Scientist: How does a small helical binder cover a surface where greasy side chains sit among histidines and charged groups? That is the problem at this site on peroxynitrite isomerase THAP4.

The target is MEPPKLNPVVEPLSWMLGTWLSDPPGVGTFPTLQPFQYLEEVHISHVGQPMLNFSFNSFHPETHKPMHRECGFIRLKPDTNKVAFVSAQNTGIVEVEEGEVNGQELCVSSHSVSRISFAKEPHVEQITRKFRLNSEGKLEQTVSMATTTQPMTQHLHITYKKVTP

The starting minibinder is GLLEELRAAVKKYINRIIDGADPDETLEGIIKEFTAEYRAIARKYGVDPDSPEVQAEIQKLRFFMTFLWLRTH

The two are predicted to dock like this:
Amino acid sequence: MEPPKLNPVVEPLSWMLGTWLSDPPGVGTFPTLQPFQYLEEVHISHVGQPMLNFSFNSFHPETHKPMHRECGFIRLKPDTNKVAFVSAQNTGIVEVEEGEVNGQELCVSSHSVSRISFAKEPHVEQITRKFRLNSEGKLEQTVSMATTTQPMTQHLHITYKKVTP
Amino acid sequence: GLLEELRAAVKKYINRIIDGADPDETLEGIIKEFTAEYRAIARKYGVDPDSPEVQAEIQKLRFFMTFLWLRTH
Repeated sequence: MEPPKLNPVVEPLSWMLGTWLSDPPGVGTFPTLQPFQYLEEVHISHVGQPMLNFSFNSFHPETHKPMHRECGFIRLKPDTNKVAFVSAQNTGIVEVEEGEVNGQELCVSSHSVSRISFAKEPHVEQITRKFRLNSEGKLEQTVSMATTTQPMTQHLHITYKKVTP
Repeated sequence: GLLEELRAAVKKYINRIIDGADPDETLEGIIKEFTAEYRAIARKYGVDPDSPEVQAEIQKLRFFMTFLWLRTH
């Protein structure tokens, strides 16, 4: 069976497609201690509908125990650069972010954030993300979050290399 | 030595956050215990736990532990 053609609506996001693996040295390095590598696999694909599918899966660098998991869809409003990022997370968060794609850069921020009724504090209240394909052909993600106890603060900056099958 | 004990403490608390085995555990509680243990190790090896260097390192590690908590809880 041939893979489906990419829907023209999401062509402006085509640079995100692929399987991506975090590129060391990872997030969470400690200046005076041994670096902690944050292993993360990113899968971004499509099935021909006017959207992309994604999953982010992070693991402990030594034990490979699962850490963060989220999946969802990235949509683009036809004939515009307006993007919606729809995600469900292992933490019990379900959230929608909206923003714009410009060239090979996608910036989105919270439109709505919901969570399960028994989610532990602190609660994430706002999320902002930036995705960029850099000059080395690596995907970058920056995540900032505001919580019930902290103002909007950048928590993640991670770079991925594209995996060739 | 000092570095080995500090690394072991950091690893212990990071793994505790990731494992999430205790349903009553809070981020605040973990940070408090970690901070106390880190300061105790510094004192053990004659390093001033109130020095700007120790305080800066604790703040960076607290920030990283908060990140891990928010990604796993």

Colleague: Every structure and binding effect here is a computer prediction, not a measurement. Each candidate is compared with the working design, the best so far.

Scientist: What does V10I do in the binder's first helix?

Colleague: It makes binding less likely, by the model. Val10 rests against target Leu33, whereas isoleucine finds no steady partner. The pose shifts, and hydrogen bonds to target His60 and Thr32 disappear, suggesting that the extra methyl group fits poorly.

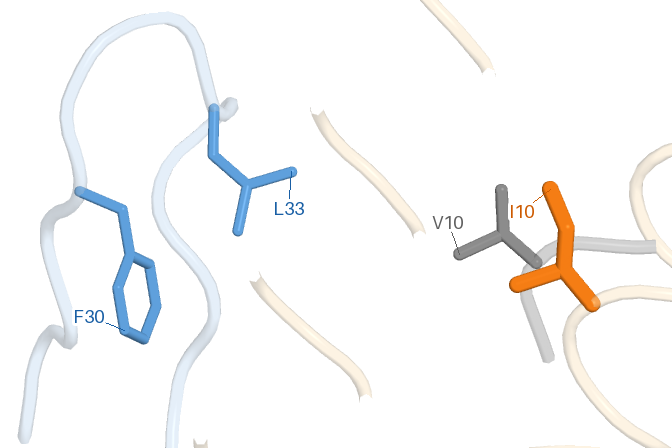
V10I near target Phe30 and Leu33, with the old side chain gray, the new one orange and target residues blue. Only one of the repeated predictions is pictured each time, with dashes for its possible hydrogen bonds; the text follows the consensus of the predictions, so the two can differ.

Scientist: And F67A+R71H+H73Q, around the end of the third helix?

Colleague: That candidate is predicted to be less likely to bind. Ala67 keeps target His155 but loses Tyr38 and Leu156, and His71 lacks arginine's salt bridge to target Glu40. Gln73 gains a hydrogen bond to target Lys120 as the backbone of binder Pro23 and Glu25 lets go of it. No single substitution can be blamed.

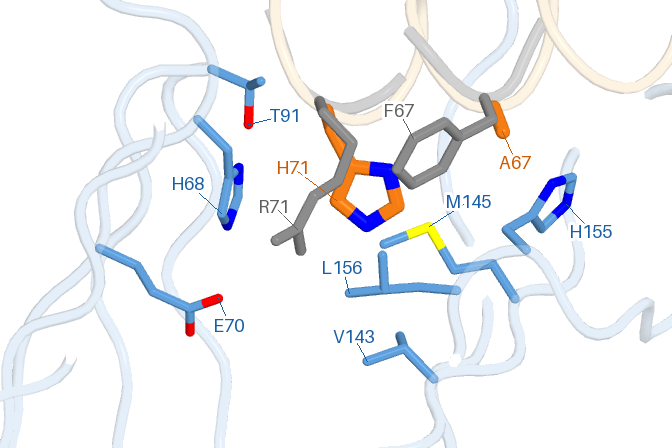
R71H and F67A beside target His68, Met145, His155 and Leu156.

Scientist: What about K11L+E57N+R71Y?

Colleague: Binding becomes far less likely, by the model. Binder Lys11 and Arg71 normally pair with target Glu62 and Glu40, and binder Glu57 hydrogen-bonds to target Thr32. The variant cannot be placed reliably, so there are no new contacts to explain the drop.

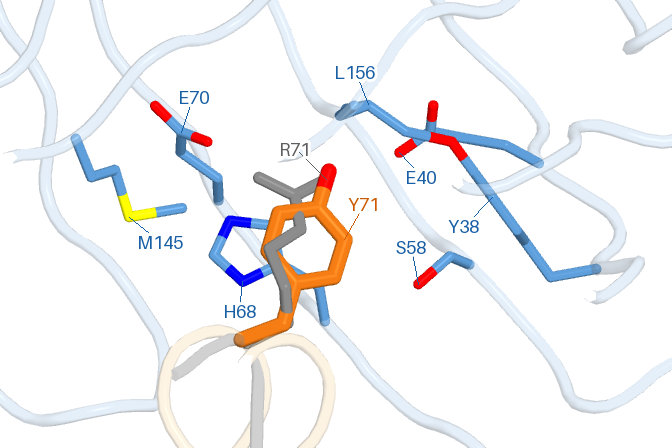
R71Y among target Tyr38, Glu40, His68 and Leu156.

Scientist: Suppose the only substitution is R71G.

Colleague: The model finds it far less likely to bind. Arg71 lies against target His68 and makes polar contacts with it, Tyr38 and Glu40. Glycine offers only a backbone hydrogen bond to target Asn90. Removing the side chain probably leaves a gap, and may loosen the helix too.

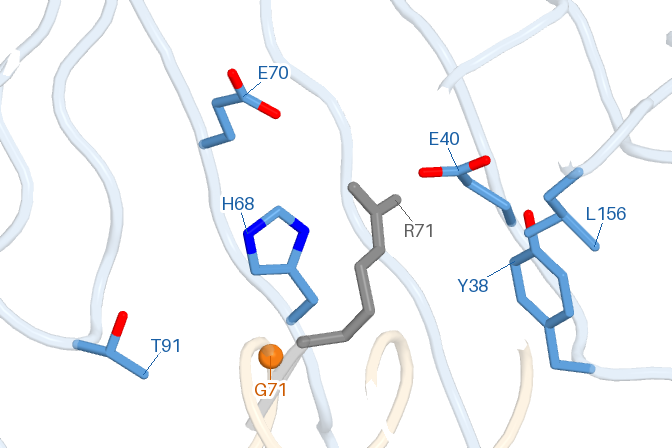
R71G with target Tyr38, Glu40 and His68.

Scientist: How does A9L+A56E+F63N fare?

Colleague: Its predicted chance of binding is about the same, so the starting design stays. Binder positions 9 and 56 have no steady target contact before or after. Phe63 lies against target Thr153 and His155, while Asn63 only grazes His155, which suggests the phenyl ring is dispensable.

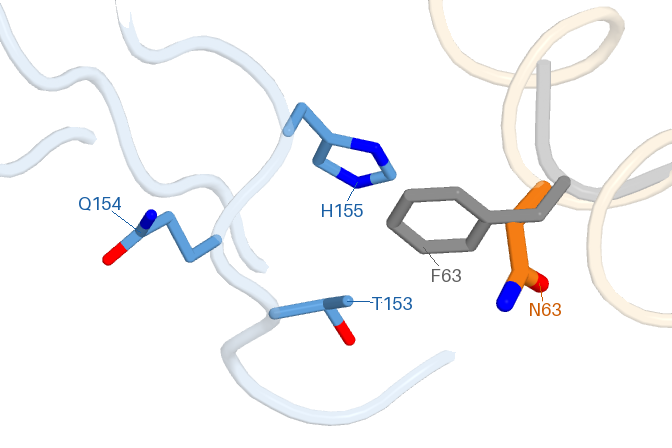
F63N beside target Thr153, Gln154 and His155.

Scientist: What happens with R71V?

Colleague: It is less likely to bind, by the model. Valine still touches target His68 and makes backbone hydrogen bonds, but the links to target Tyr38 and Glu40 go. This short, branched side chain may lack the reach to fill the space.

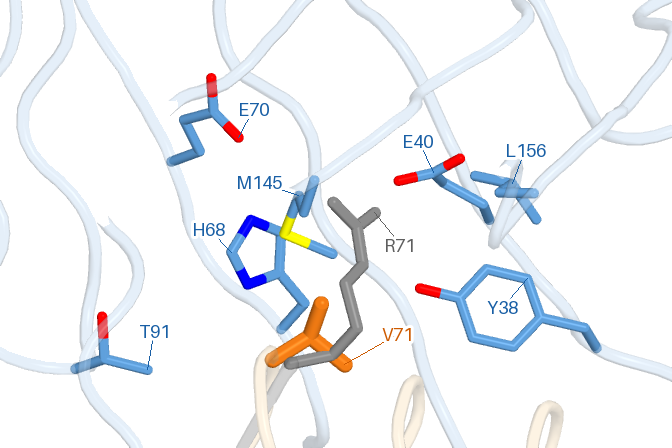
R71V among target Tyr38, Glu40, His68 and Met145.

Scientist: And P49V+W69Y+H73Q?

Colleague: The predicted likelihood of binding falls. Trp69 lies along target Lys120 and hydrogen-bonds to the backbone of Glu121, whereas tyrosine only brushes that loop. Binder positions 49 and 73 contribute little contact either way. Losing tryptophan is a plausible cause, though replacing a loop proline could also matter.

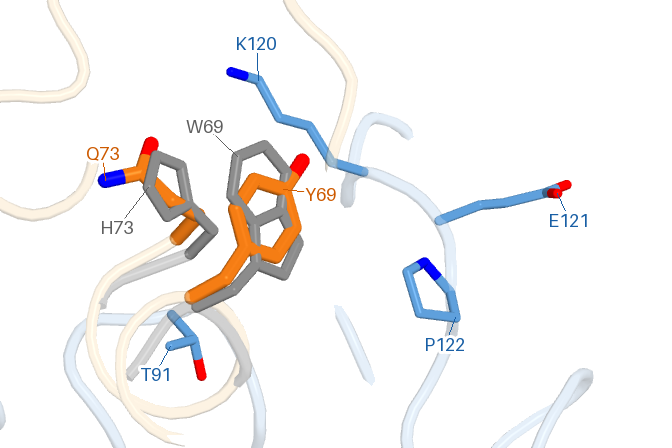
W69Y and H73Q near target Thr91, Lys120, Glu121 and Pro122.

Scientist: What does F67T do?

Colleague: By the model, it is more likely to bind, and it becomes the working design. Threonine gives up the ring's contact with target Tyr38, keeps His155 and Leu156, and adds a hydrogen bond to His155. Binder Arg71 also settles against target Leu156. A small hydroxyl-bearing side chain seems to suit the histidine, even though polar links to target Glu62, His60 and Tyr38 are lost.

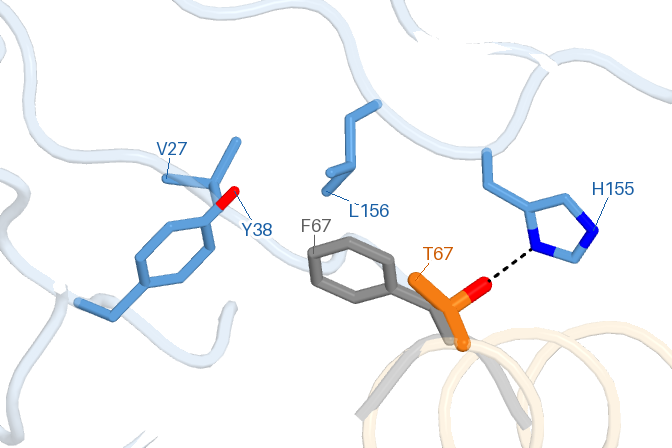
F67T with target Tyr38, His155 and Leu156.

Scientist: With Thr67 in place, what about D19E+L61F+R71V?

Colleague: This one comes out less likely to bind in the model. Glu19 preserves the salt bridge to target Lys65. Phe61, however, loses most of leucine's packing against target Phe30 and Leu33, and Val71 loses target Glu40 and Leu156. That agrees with R71V alone, without isolating its share here.

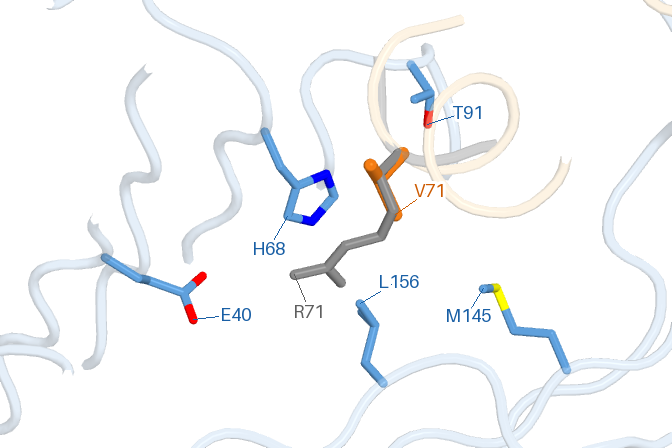
R71V near target Glu40, His68 and Leu156.

Scientist: How about R7Q+L61I+F63H?

Colleague: Binding is more likely, by the model, and all three enter the working design. Where Arg7 only skims the target, Gln7 touches its Thr32 and hydrogen-bonds to its Pro31 backbone. Ile61 keeps target Leu33 but not Phe30. His63 stays against target His155 and trades Thr153 packing for a hydrogen bond to the Gln154 backbone. The links to target Glu62 and His60 also return. Satisfying exposed backbone groups may help, but the credit belongs to the set.

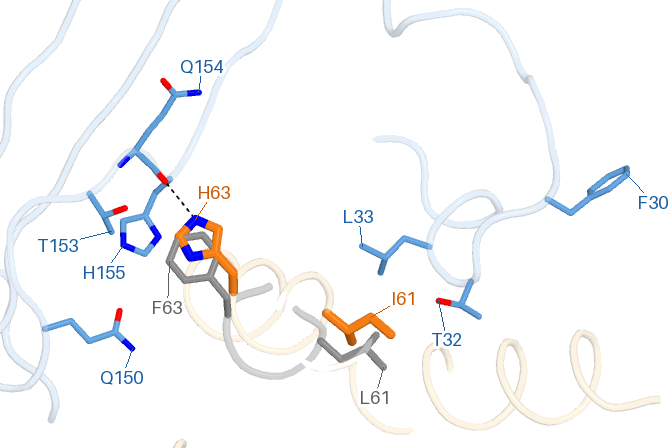
F63H and L61I with target Phe30, Leu33, Gln154 and His155.

Scientist: What does I18K do, in the first helix?

Colleague: It leaves the design far less likely to bind, by the model. Ile18 nestles among target Phe36, His60 and Met67, while lysine scarcely reaches His60. Binder Phe64 loses target Phe36 as well. This largely nonpolar patch probably accommodates a charged group poorly.

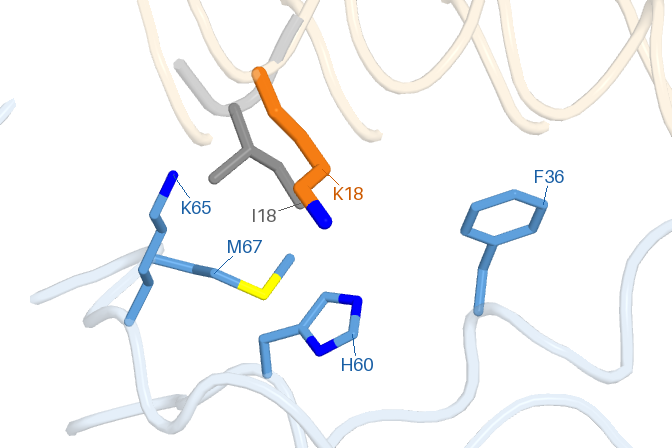
I18K among target Phe36, His60, Lys65 and Met67.

Scientist: And R71L?

Colleague: The model rates it about as likely to bind, so Arg71 stays. Leucine loses the salt bridge to target Glu40 but retains packing against Tyr38, His68 and Leu156, plus the backbone hydrogen bond to His68. Filling this space may matter more than charge, although glycine and valine appear in earlier working designs, making the comparison imperfect.

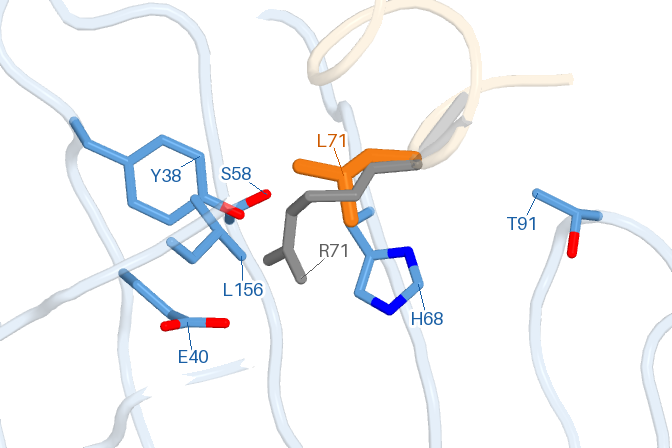
R71L beside target Tyr38, Glu40, His68 and Leu156.

Scientist: What comes of N15T+I18Q+T67N?

Colleague: A design far less likely to bind, by the model. Thr15 loses asparagine's hydrogen bond to target His60, and Gln18 only grazes the patch that isoleucine fills. Asn67 keeps threonine's contacts with target His155, so suspicion falls on the first-helix pair, though neither is isolated.

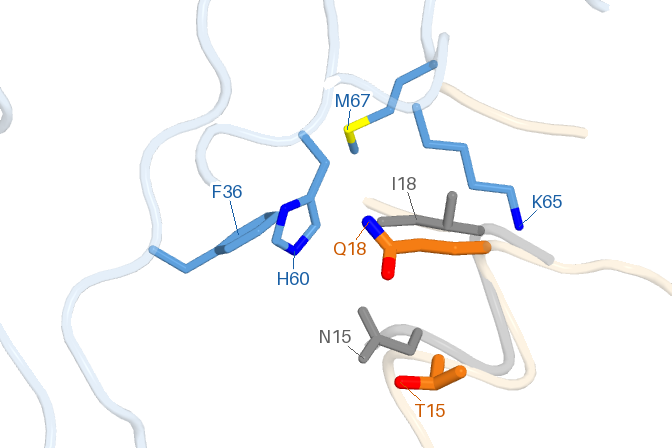
I18Q and N15T near target Phe36, His60 and Met67.

Scientist: What about L3Y, near the binder's amino terminus?

Colleague: The predicted likelihood of binding hardly moves, and Leu3 stays. Leucine just brushes target Thr32, whereas tyrosine meets Leu33 and hydrogen-bonds to Gln34. Binder Ile61 loses target Leu33, however, so gains and losses may cancel.

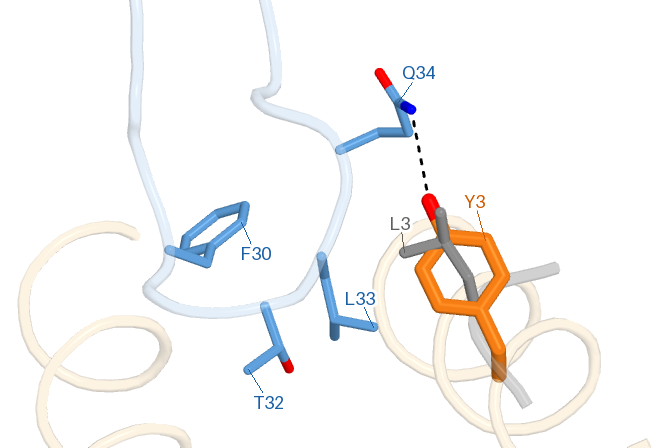
L3Y with target Thr32, Leu33 and Gln34.

Scientist: And L3I?

Colleague: It is about equally likely to bind, by the model, and is not kept. A glancing touch on target Thr32 gives way to no steady contact, so there is apparently little to lose.

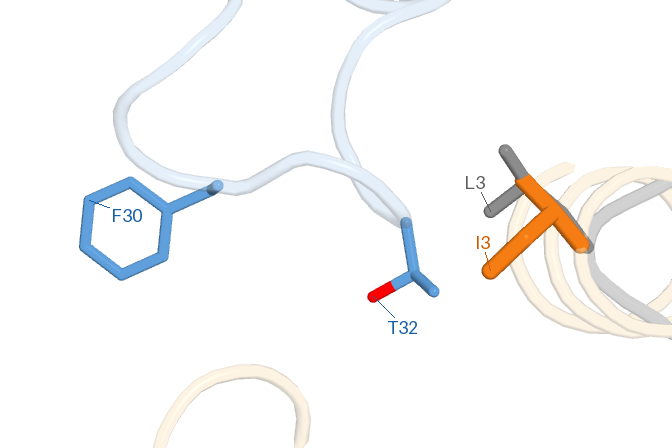
L3I near target Phe30 and Thr32.

Scientist: How does N15T+I18Q+W69N fare?

Colleague: The model makes binding far less likely. The original residues engage both the target's Phe36, His60 and Met67 patch and its Lys120 loop. No trustworthy arrangement emerges for the variant, so weakening of both regions is only an inference.

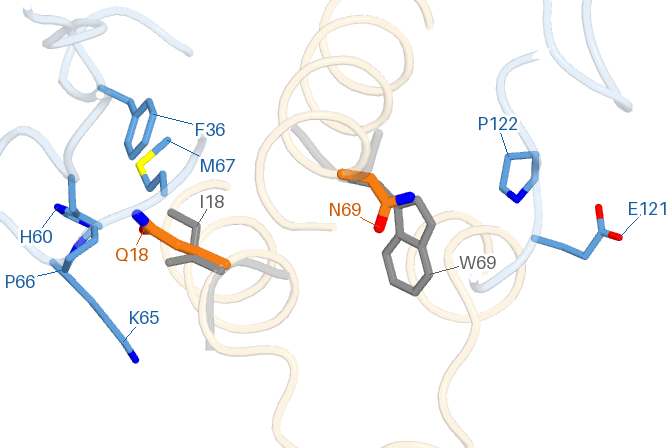
I18Q and W69N, laid onto the working design's pose, with target Phe36, His60, Met67, Glu121 and Pro122.

Scientist: Which design is best overall?

Colleague: The one carrying R7Q+L61I+F63H+F67T. By the model, it is far more likely to bind than the start, and its interface is predicted with confidence.

Its sequence is GLLEELQAAVKKYINRIIDGADPDETLEGIIKEFTAEYRAIARKYGVDPDSPEVQAEIQKIRHFMTTLWLRTH

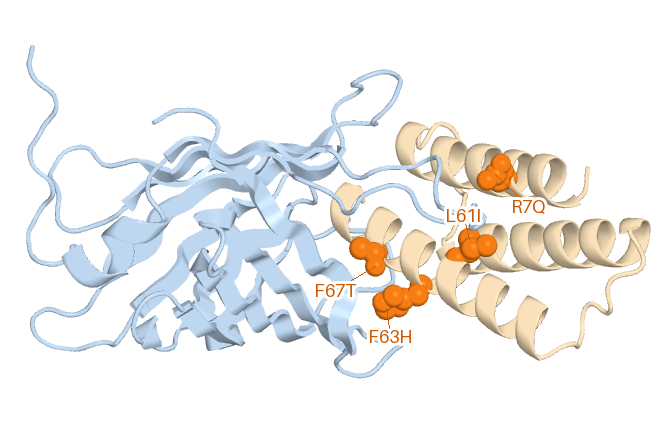
The whole final complex, with the target pale blue, the binder pale orange and side chains that differ from the start as orange spheres.

Scientist: So what does this target want from a binder?

Colleague: The predictions favor nonpolar packing surrounded by well-placed polar groups. In the first helix, that means Ile14 and Ile18 against target Phe36, Asn15 hydrogen-bonding to target His60, and Lys11 and Asp19 pairing with target Glu62 and Lys65.

In the third helix, they favor Thr67 at target His155, Trp69 along the target's Lys120 loop, and arginine or leucine at binder position 71 to reach target Tyr38, His68 and Leu156. Binder Phe64 and Leu70 add packing, though no candidate tests them. Binder Gln7 and His63, which hydrogen-bond to target backbone, are favored as a group with Ile61.

On the binder, the predictions argue against lysine at 18, glycine or valine at 71 and isoleucine at 10, and more tentatively against glutamine at 18 or smaller residues at 69. Extra contact at the edge, as at position 3, need not make predicted binding any more likely.